# Editing a nanobody against a PerC family regulator

The target was a PerC family transcriptional regulator from Escherichia coli.

Target sequence: MSTQKRRLEAVEDLIALKLEVAGCWRRASARWLTVMGEADITDAQREWLLRRREYCMSQIMPPGKVNSEK

Starting nanobody, numbered sequentially like the target: QVQLVESGGGSVQAGGSLRLSCAASGVTLSEYVTGWFRQAPGKQREFVAAIWPGTNRTYYADSVKGRFTITRDNAKNTMYLQMDSLKPEDTAVYYCNALTTSASSRDPNYWGQGTQVTVSS

Backbone model:
Amino acid sequence: MSTQKRRLEAVEDLIALKLEVAGCWRRASARWLTVMGEADITDAQREWLLRRREYCMSQIMPPGKVNSEK
Amino acid sequence: QVQLVESGGGSVQAGGSLRLSCAASGVTLSEYVTGWFRQAPGKQREFVAAIWPGTNRTYYADSVKGRFTITRDNAKNTMYLQMDSLKPEDTAVYYCNALTTSASSRDPNYWGQGTQVTVSS
């Protein structure tokens, strides 16, 4: 019955940043998954990472268009 | 309408200094990962420096550490790149960039138009 509250805590990762800035959204999503598997990731960071992977996928062009980095 | 406008590029002798500016409108730079990238002719665009929102932690490419300094003036909504001890290898078009870290934002990656830096030996 209770609503679950989630704190979001962004994670800094330079490799993922470079991939996102280059428009390599699929590769960036994969990098964030690797980051999520690190031993010291908190629950708040994990939730942010899940949403960040959704953000990366949302940046991929609609069907019929192709992101420049494959 | 989001706009990032770079300025401060030019020609300088090796060992010299330049300061680049990136003035932003339509976004608040302190809420974004903001940074500088550069592209030399025939080469891929490469990372130079960035500031993360929240922590304000700065990151630098190894090739510029100790020579370049990134800063942000929140009151002017402007980011700067102080470039000291310039080398011919630093010759490139320099671009500023803003990328959201918000979990709910769908903002795209924002880029400026670039400013040319030329370092003569």
């Amino acid at each position: 019955m209770s609503t679950q509250k989630r704190r979001l805590e962004a994670v800094e990762d330079l490799i993922a940043l470079k991939l996102e800035v280059a428009g390599c959204w699929r590769r960036a999503s994969a990098r964030w998954l690797t980051v999520m598997g690190e031993a010291d990731i908190t629950d708040a960071q994990r939730e942010w990472l899940l949403r960040r992977r959704e953000y990366c996928m949302s940046q991929i062009m609609p069907p019929g268009k192709v992101n420049s980095e494959k | 309408q989001v706009q990032l406008v770079e300025s401060g590029g030019g020609s300088v002798q090796a060992g010299g200094s330049l300061r680049l500016s990136c003035a932003a409108s339509g976004v608040t730079l302190s809420e974004y990962v903001t940074g500088w990238f550069r592209q030399a002719p025939g080469k891929q665009r490469e990372f130079v420096a960035a500031i993360w929102p929240g922590t304000n932690r700065t990151y630098y490419a190894d090739s510029v550490k100790g020579r370049f300094t990134i800063t942000r003036d929140n009151a002017k909504n402007t980011m700067y790149l102080q470039m000291d001890s310039l080398k011919p290898e630093d010759t490139a078009v320099y671009y500023c960039n803003a990328l959201t870290t918000s979990a709910s934002s769908r903002d795209p990656n924002y880029w400026g138009q670039g400013t040319q830096v030329t370092v003569s030996s």

All structures and binding effects here were computed rather than measured, and they could be mistaken.

## The CDR2 and CDR3 loops

When arginine 57 to leucine and serine 102 to phenylalanine were applied to the starting binder, the first parent, predicted binding fell sharply. Arg57 in CDR2 had formed a salt bridge with the target's Glu12, which leucine cannot make, while Ser102 in CDR3 had no stable partner. The mutant could not be placed reliably, and either edit could have been responsible.

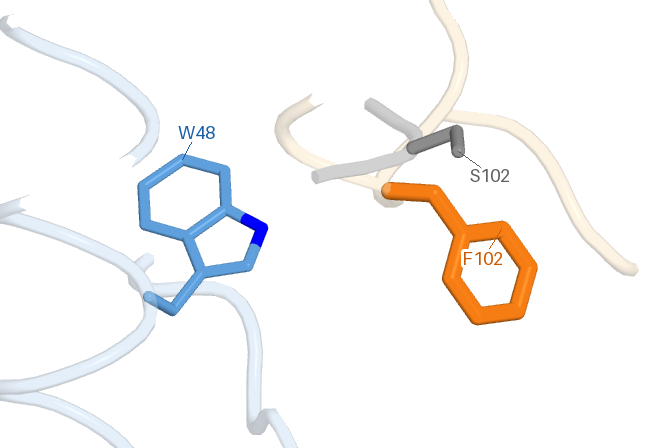
Serine 102 to phenylalanine near the target's Trp48, with the old side chain gray, the new one orange and target residues blue. In every panel, a dashed line is a polar contact in that particular model; a bond that most other predictions lack is treated as absent in the text.

Asparagine 109 to tyrosine, in CDR3, gave what was likely a poorer binder than the parent. Asn109 had only grazed the target's Glu20 and Val21. The mutant's position was uncertain, and such light contacts did not explain the loss.

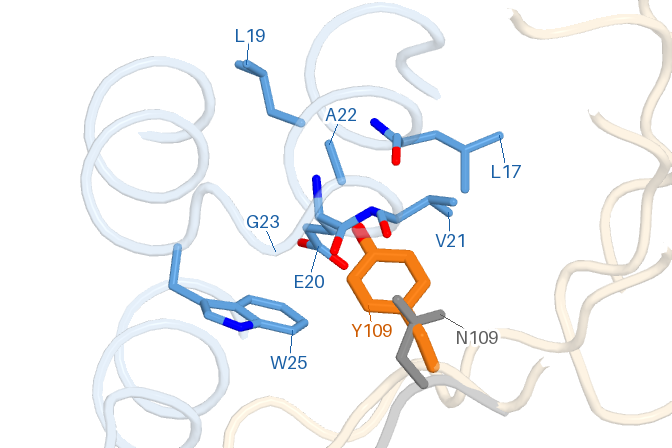
Asparagine 109 to tyrosine, overlaid on the parent's pose, near the target's Glu20, Val21 and Trp25.

The next mutant combined tyrosine 59 to arginine with alanine 103 to glycine. Predicted affinity worsened. Tyr59 in CDR2 had hydrogen-bonded to the target's Glu12 and rested against Leu14, while Ala103 in CDR3 had touched Leu8 and Arg51. Both edits removed a packing surface, and no dependable complex emerged.

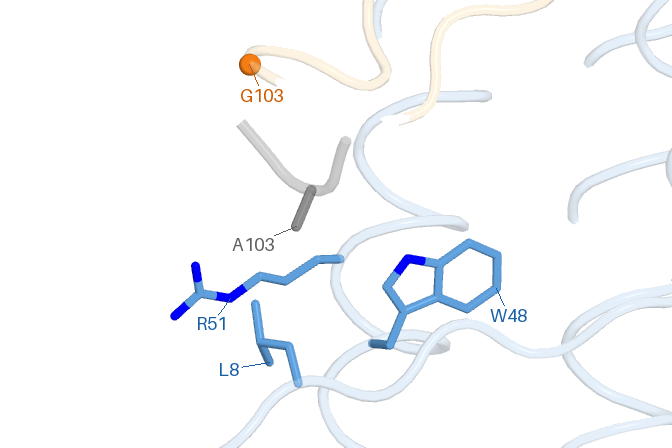
Alanine 103 to glycine, overlaid on the parent's pose, near the target's Leu8, Trp48 and Arg51.

## Residues facing the target's helices

Leucine 99 to glycine rendered the binder less sticky in the model. This CDR3 leucine had lain against the target's Glu20 and Tyr55. Glycine has no side chain to fill that space and loosens the backbone, which may explain why the mutant found no clear binding position.

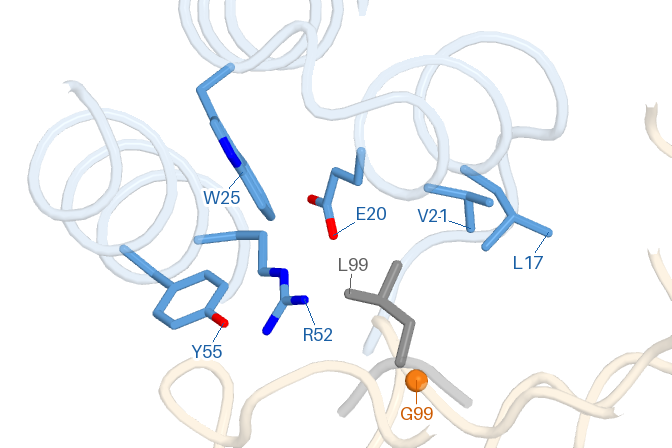
Leucine 99 to glycine near the target's Glu20 and Tyr55.

Judged against the parent, the mutant with valine 33 to leucine and leucine 99 to valine had a looser predicted hold. Val33 in CDR1 had packed against the target's Leu17. The edits lengthened that side chain and shortened the one facing Glu20 and Tyr55. The resulting complex was uncertain, suggesting that hydrophobicity without the matching shape was insufficient.

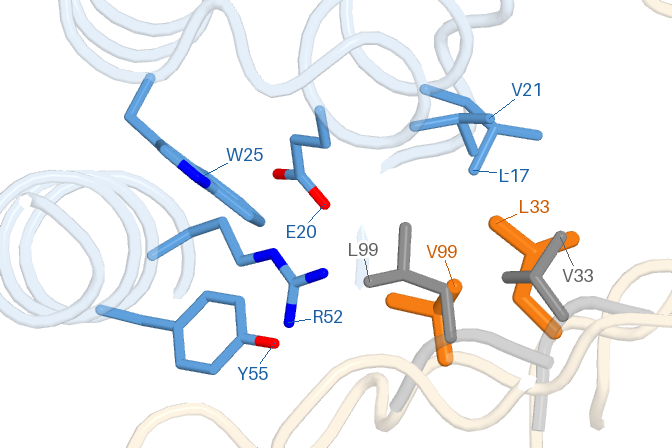
Valine 33 to leucine and leucine 99 to valine near the target's Leu17, Glu20 and Tyr55.

When valine 33 to tyrosine was applied alone, predicted binding went down. No convincing arrangement was found, perhaps because the ring did not suit the space where valine had met the target's Leu17.

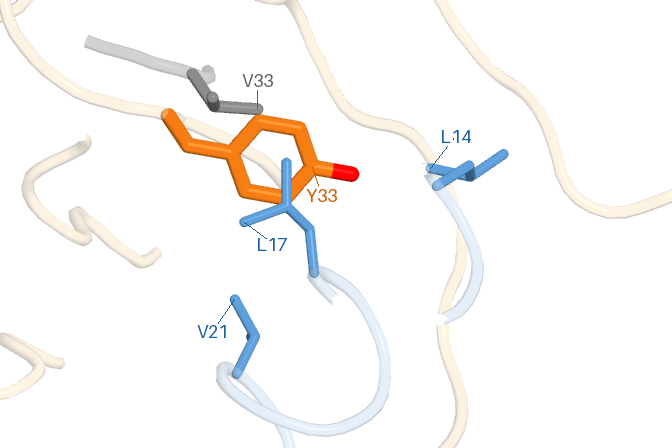
Valine 33 to tyrosine near the target's Leu14, Leu17 and Val21.

Threonine 100 to valine, in CDR3, likely made a poorer binder than the parent. Thr100 had touched the target's Tyr55 and hydrogen-bonded through its backbone to Arg52. Valine has the same backbone and a similar shape, so these contacts did not explain the mutant's uncertain placement. The hydroxyl may have helped shape the loop.

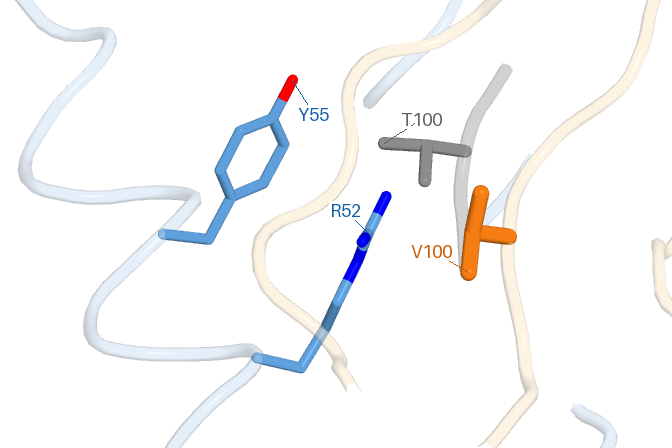
Threonine 100 to valine near the target's Arg52 and Tyr55.

Asparagine 97 to phenylalanine came next, and predicted affinity was roughly maintained. Asn97 in CDR3 had brushed the target's Val21, whereas the ring packed against it. The binder's Arg45 also reached Ala22, its Phe47 met Leu17, and its Asn109 hydrogen-bonded to Tyr55. These additions brought no clear advantage, and the parent was kept.

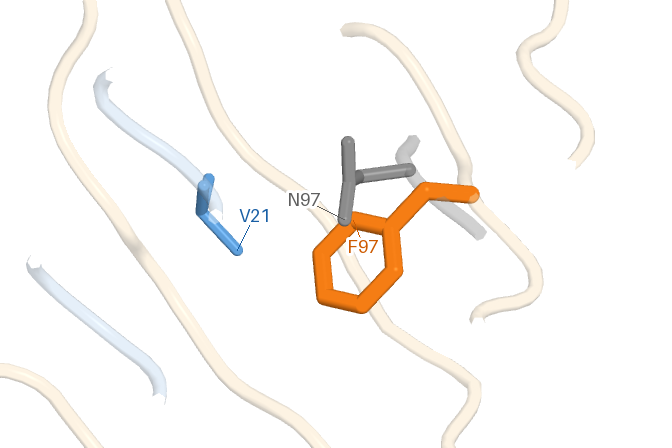
Asparagine 97 to phenylalanine beside the target's Val21.

## Binder positions 52 and 103

Together, tryptophan 52 to leucine and asparagine 109 to arginine rendered the binder far less sticky in the model. Trp52 in CDR2 had covered the target's Glu12, Asp13 and Leu17, a broad patch for leucine to fill. Arginine might have complemented the target's Glu20, but the mutant had no reliable placement, and the two effects could not be separated.

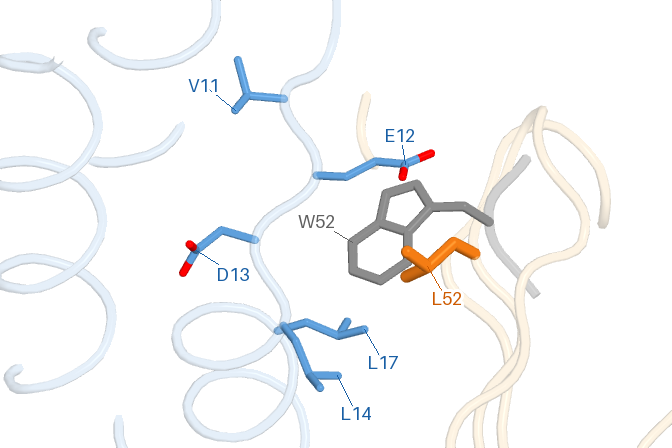
Tryptophan 52 to leucine near the target's Glu12, Asp13 and Leu17.

Compared with the parent, the mutant with alanine 103 to valine and arginine 106 to threonine had a firmer predicted hold. Where alanine had met the target's Leu8 and Arg51, valine packed against Trp48, Arg51 and Arg52. Thr106 gave up arginine's faint contacts with Tyr55, Ser58 and Gln59. The binder's Leu99 also gained Leu17, and its Ser102 backbone hydrogen-bonded to Arg52.

Closer packing may have helped, as may removing a positive charge from a loop facing target arginines. Neither edit was tested alone, and both passed into the new parent.

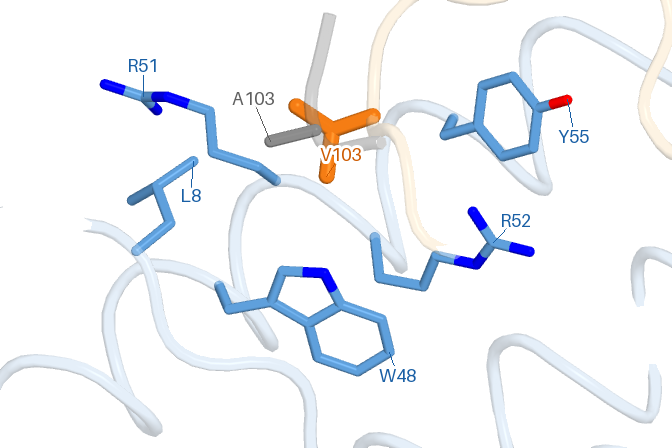
Alanine 103 to valine near the target's Trp48, Arg51 and Arg52.

When tryptophan 52 to glutamate was applied, predicted binding dropped steeply. The complex could not be modelled with confidence. A carboxylate would probably be repelled by the target's Glu12 and Asp13, and would cover Leu17 poorly.

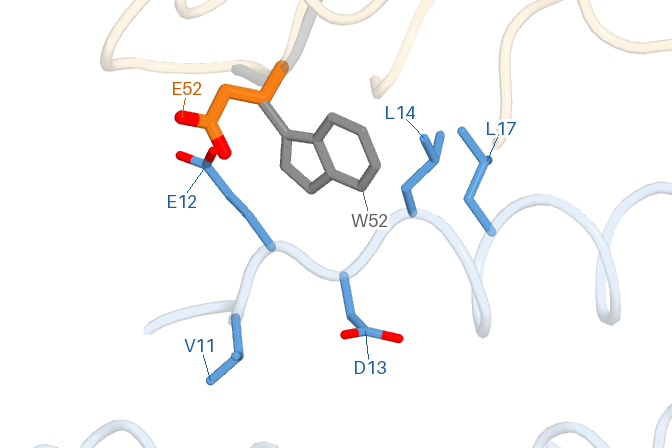
Tryptophan 52 to glutamate, overlaid on the parent's pose, near the target's Glu12, Asp13 and Leu17.

Valine 103 to proline gave a likely poorer binder than the parent. Proline kept the target's Trp48 and Arg51 but exchanged Arg52 for Leu8. The binder's Thr100 and Asp107 regained contact with Tyr55, while its Trp52 lost Asp13, Leu99 lost Leu17 and Thr101 lost Ala10. Such scattered changes suggested that the rigid ring had shifted the loop.

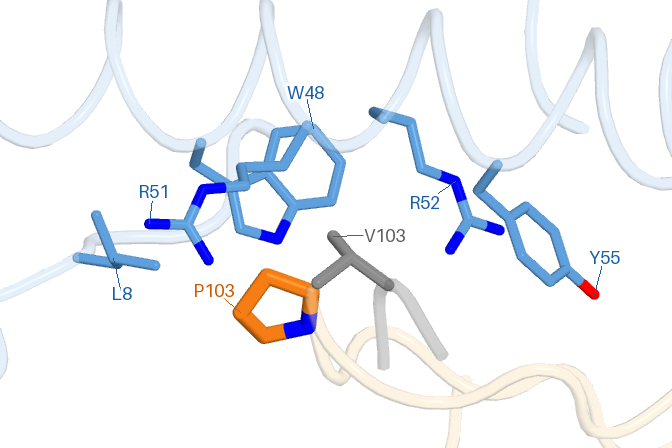
Valine 103 to proline near the target's Leu8, Trp48 and Arg51.

Valine 103 to leucine followed, and predicted affinity worsened. Leucine touched the same target residues, Trp48, Arg51 and Arg52, so the contacts offered no explanation. Valine's more compact shape may simply have fitted better.

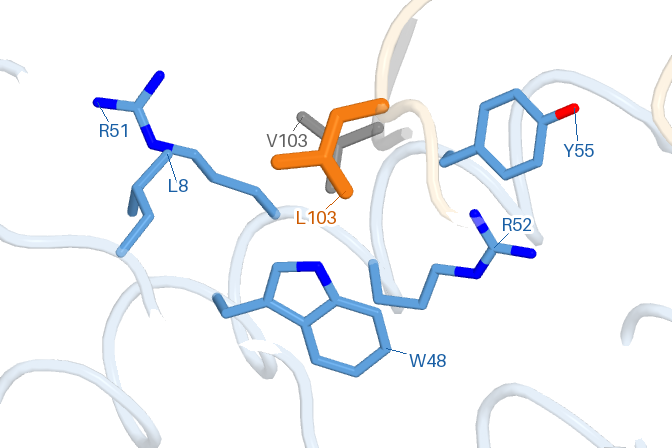
Valine 103 to leucine near the target's Trp48, Arg51 and Arg52.

Tryptophan 52 to tyrosine rendered the binder stickier in the model. Tyrosine still packed against the target's Glu12 and Leu17, and it replaced packing on Asp13 with a hydrogen bond to that residue's backbone. A ring bearing a hydroxyl appeared to suit this partly polar patch. Although the binder's Thr101 lost touch with Ala10, the mutant became the parent.

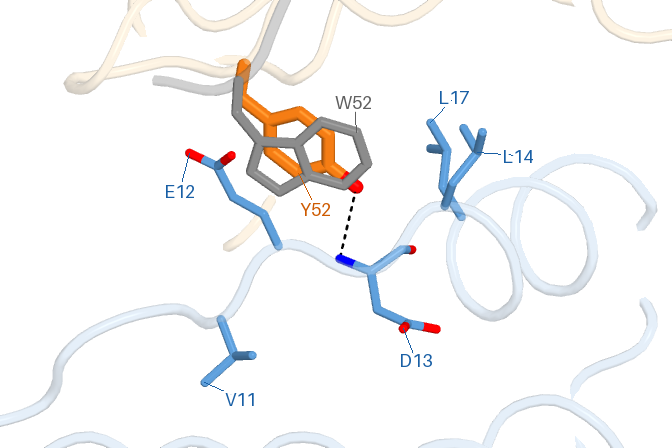
Tryptophan 52 to tyrosine near the target's Glu12, Asp13 and Leu17.

## Around the target's Glu12 and Tyr55

Judged against this parent, the tyrosine 59 to valine mutant had a much looser predicted hold. Valine could not supply the hydrogen bond to the target's Glu12 and was probably too short to cover Leu14 as well. No dependable complex was found.

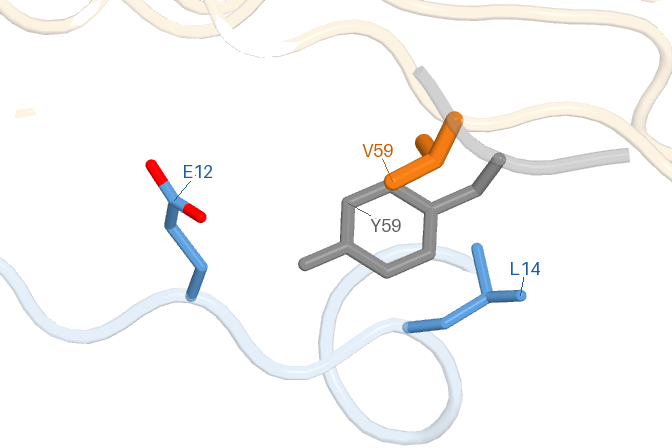
Tyrosine 59 to valine near the target's Glu12 and Leu14.

When valine 33 to proline and threonine 55 to arginine were applied, predicted binding fell heavily. Val33 had touched the target's Leu17, and Thr55 in CDR2 had packed against and hydrogen-bonded to Glu12. The mutant's placement was unclear. Proline may have distorted CDR1, or arginine may have been too long despite its complementary charge.

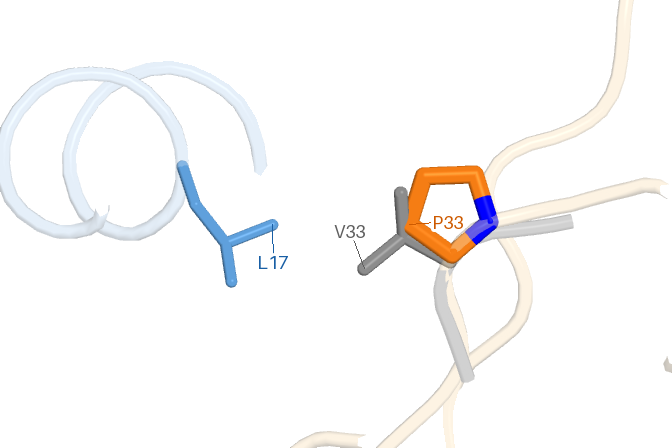
Valine 33 to proline, overlaid on the parent's pose, beside the target's Leu17.

Serine 105 to alanine, in CDR3, yielded a likely better binder than the parent. Serine had only skimmed the target's Tyr55 and Gln59, whereas the alanine backbone hydrogen-bonded to Tyr55. The binder's Pro108 gained packing on Tyr55 and its Thr101 recovered Ala10, although Val103 lost Trp48. Since the new bond came from the backbone, the edit probably acted by reseating the loop. It was carried forward.

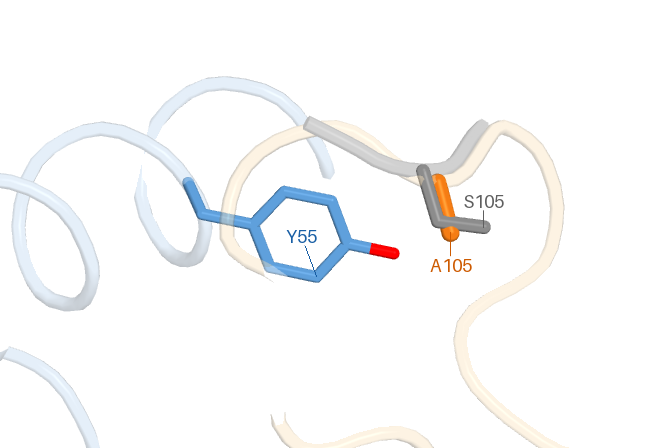
Serine 105 to alanine beside the target's Tyr55.

The next edit was tyrosine 52 to methionine. Predicted affinity worsened greatly. Methionine preserved packing on the target's Glu12 and Leu17 but lost the hydrogen bond to the Asp13 backbone. Tryptophan had managed without that bond, so losing the rigid aromatic ring probably mattered too.

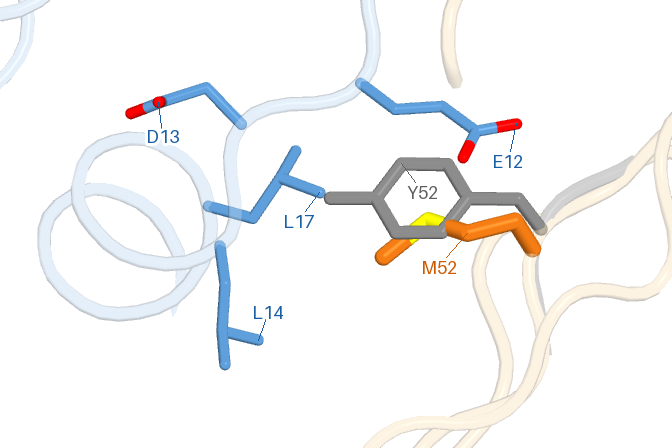
Tyrosine 52 to methionine near the target's Glu12, Asp13 and Leu17.

Tyrosine 59 to lysine with threonine 101 to tyrosine rendered the binder far less sticky in the model. Lysine replaced the ring that had spanned the target's Glu12 and Leu14. Tyrosine added bulk where Thr101 in CDR3 had touched Ala10 and bonded through its backbone to Trp48. Either could have cost the mutant its well-defined position.

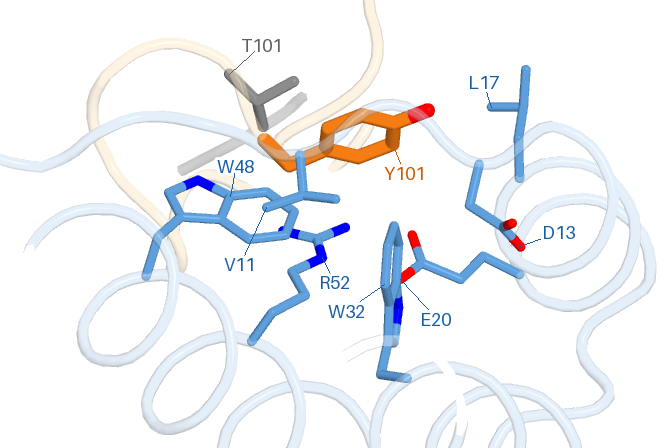
Threonine 101 to tyrosine near the target's Asp13, Trp48 and Arg52.

## The whole interface

The best design carried tryptophan 52 to tyrosine, alanine 103 to valine, serine 105 to alanine and arginine 106 to threonine. Its interface was confidently modelled, and it was predicted to bind far better than the starting nanobody.

Final sequence: QVQLVESGGGSVQAGGSLRLSCAASGVTLSEYVTGWFRQAPGKQREFVAAIYPGTNRTYYADSVKGRFTITRDNAKNTMYLQMDSLKPEDTAVYYCNALTTSVSATDPNYWGQGTQVTVSS

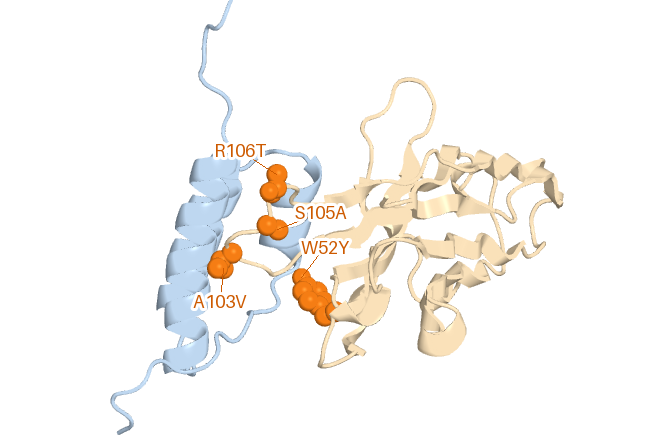
The final complex, with the target pale blue, the binder pale orange and the edited side chains as orange spheres.

The predictions favored a binder that surrounded the target's Glu12 with polar partners, here Thr55, Arg57 and Tyr59, and placed an aromatic ring at position 52, preferably tyrosine. They also favored nonpolar cover for the target's Leu14, Leu17 and Val21. The binder's Val33 and Leu99 supplied this along with the framework residues Phe37, Phe47 and Trp111, which were never edited.

In CDR3, the predictions favored small side chains, with backbone hydrogen bonds from Thr100, Thr101, Ser102 and Ala105 to the target's Trp48, Arg52 and Tyr55. Valine at 103 was preferred to leucine or proline. The edits to avoid, on these predictions, were those that removed the ring at 52 or 59, put an acid at 52, set a bulky ring at 33 or 109, stripped the side chain from 99 or took the hydroxyl from 100.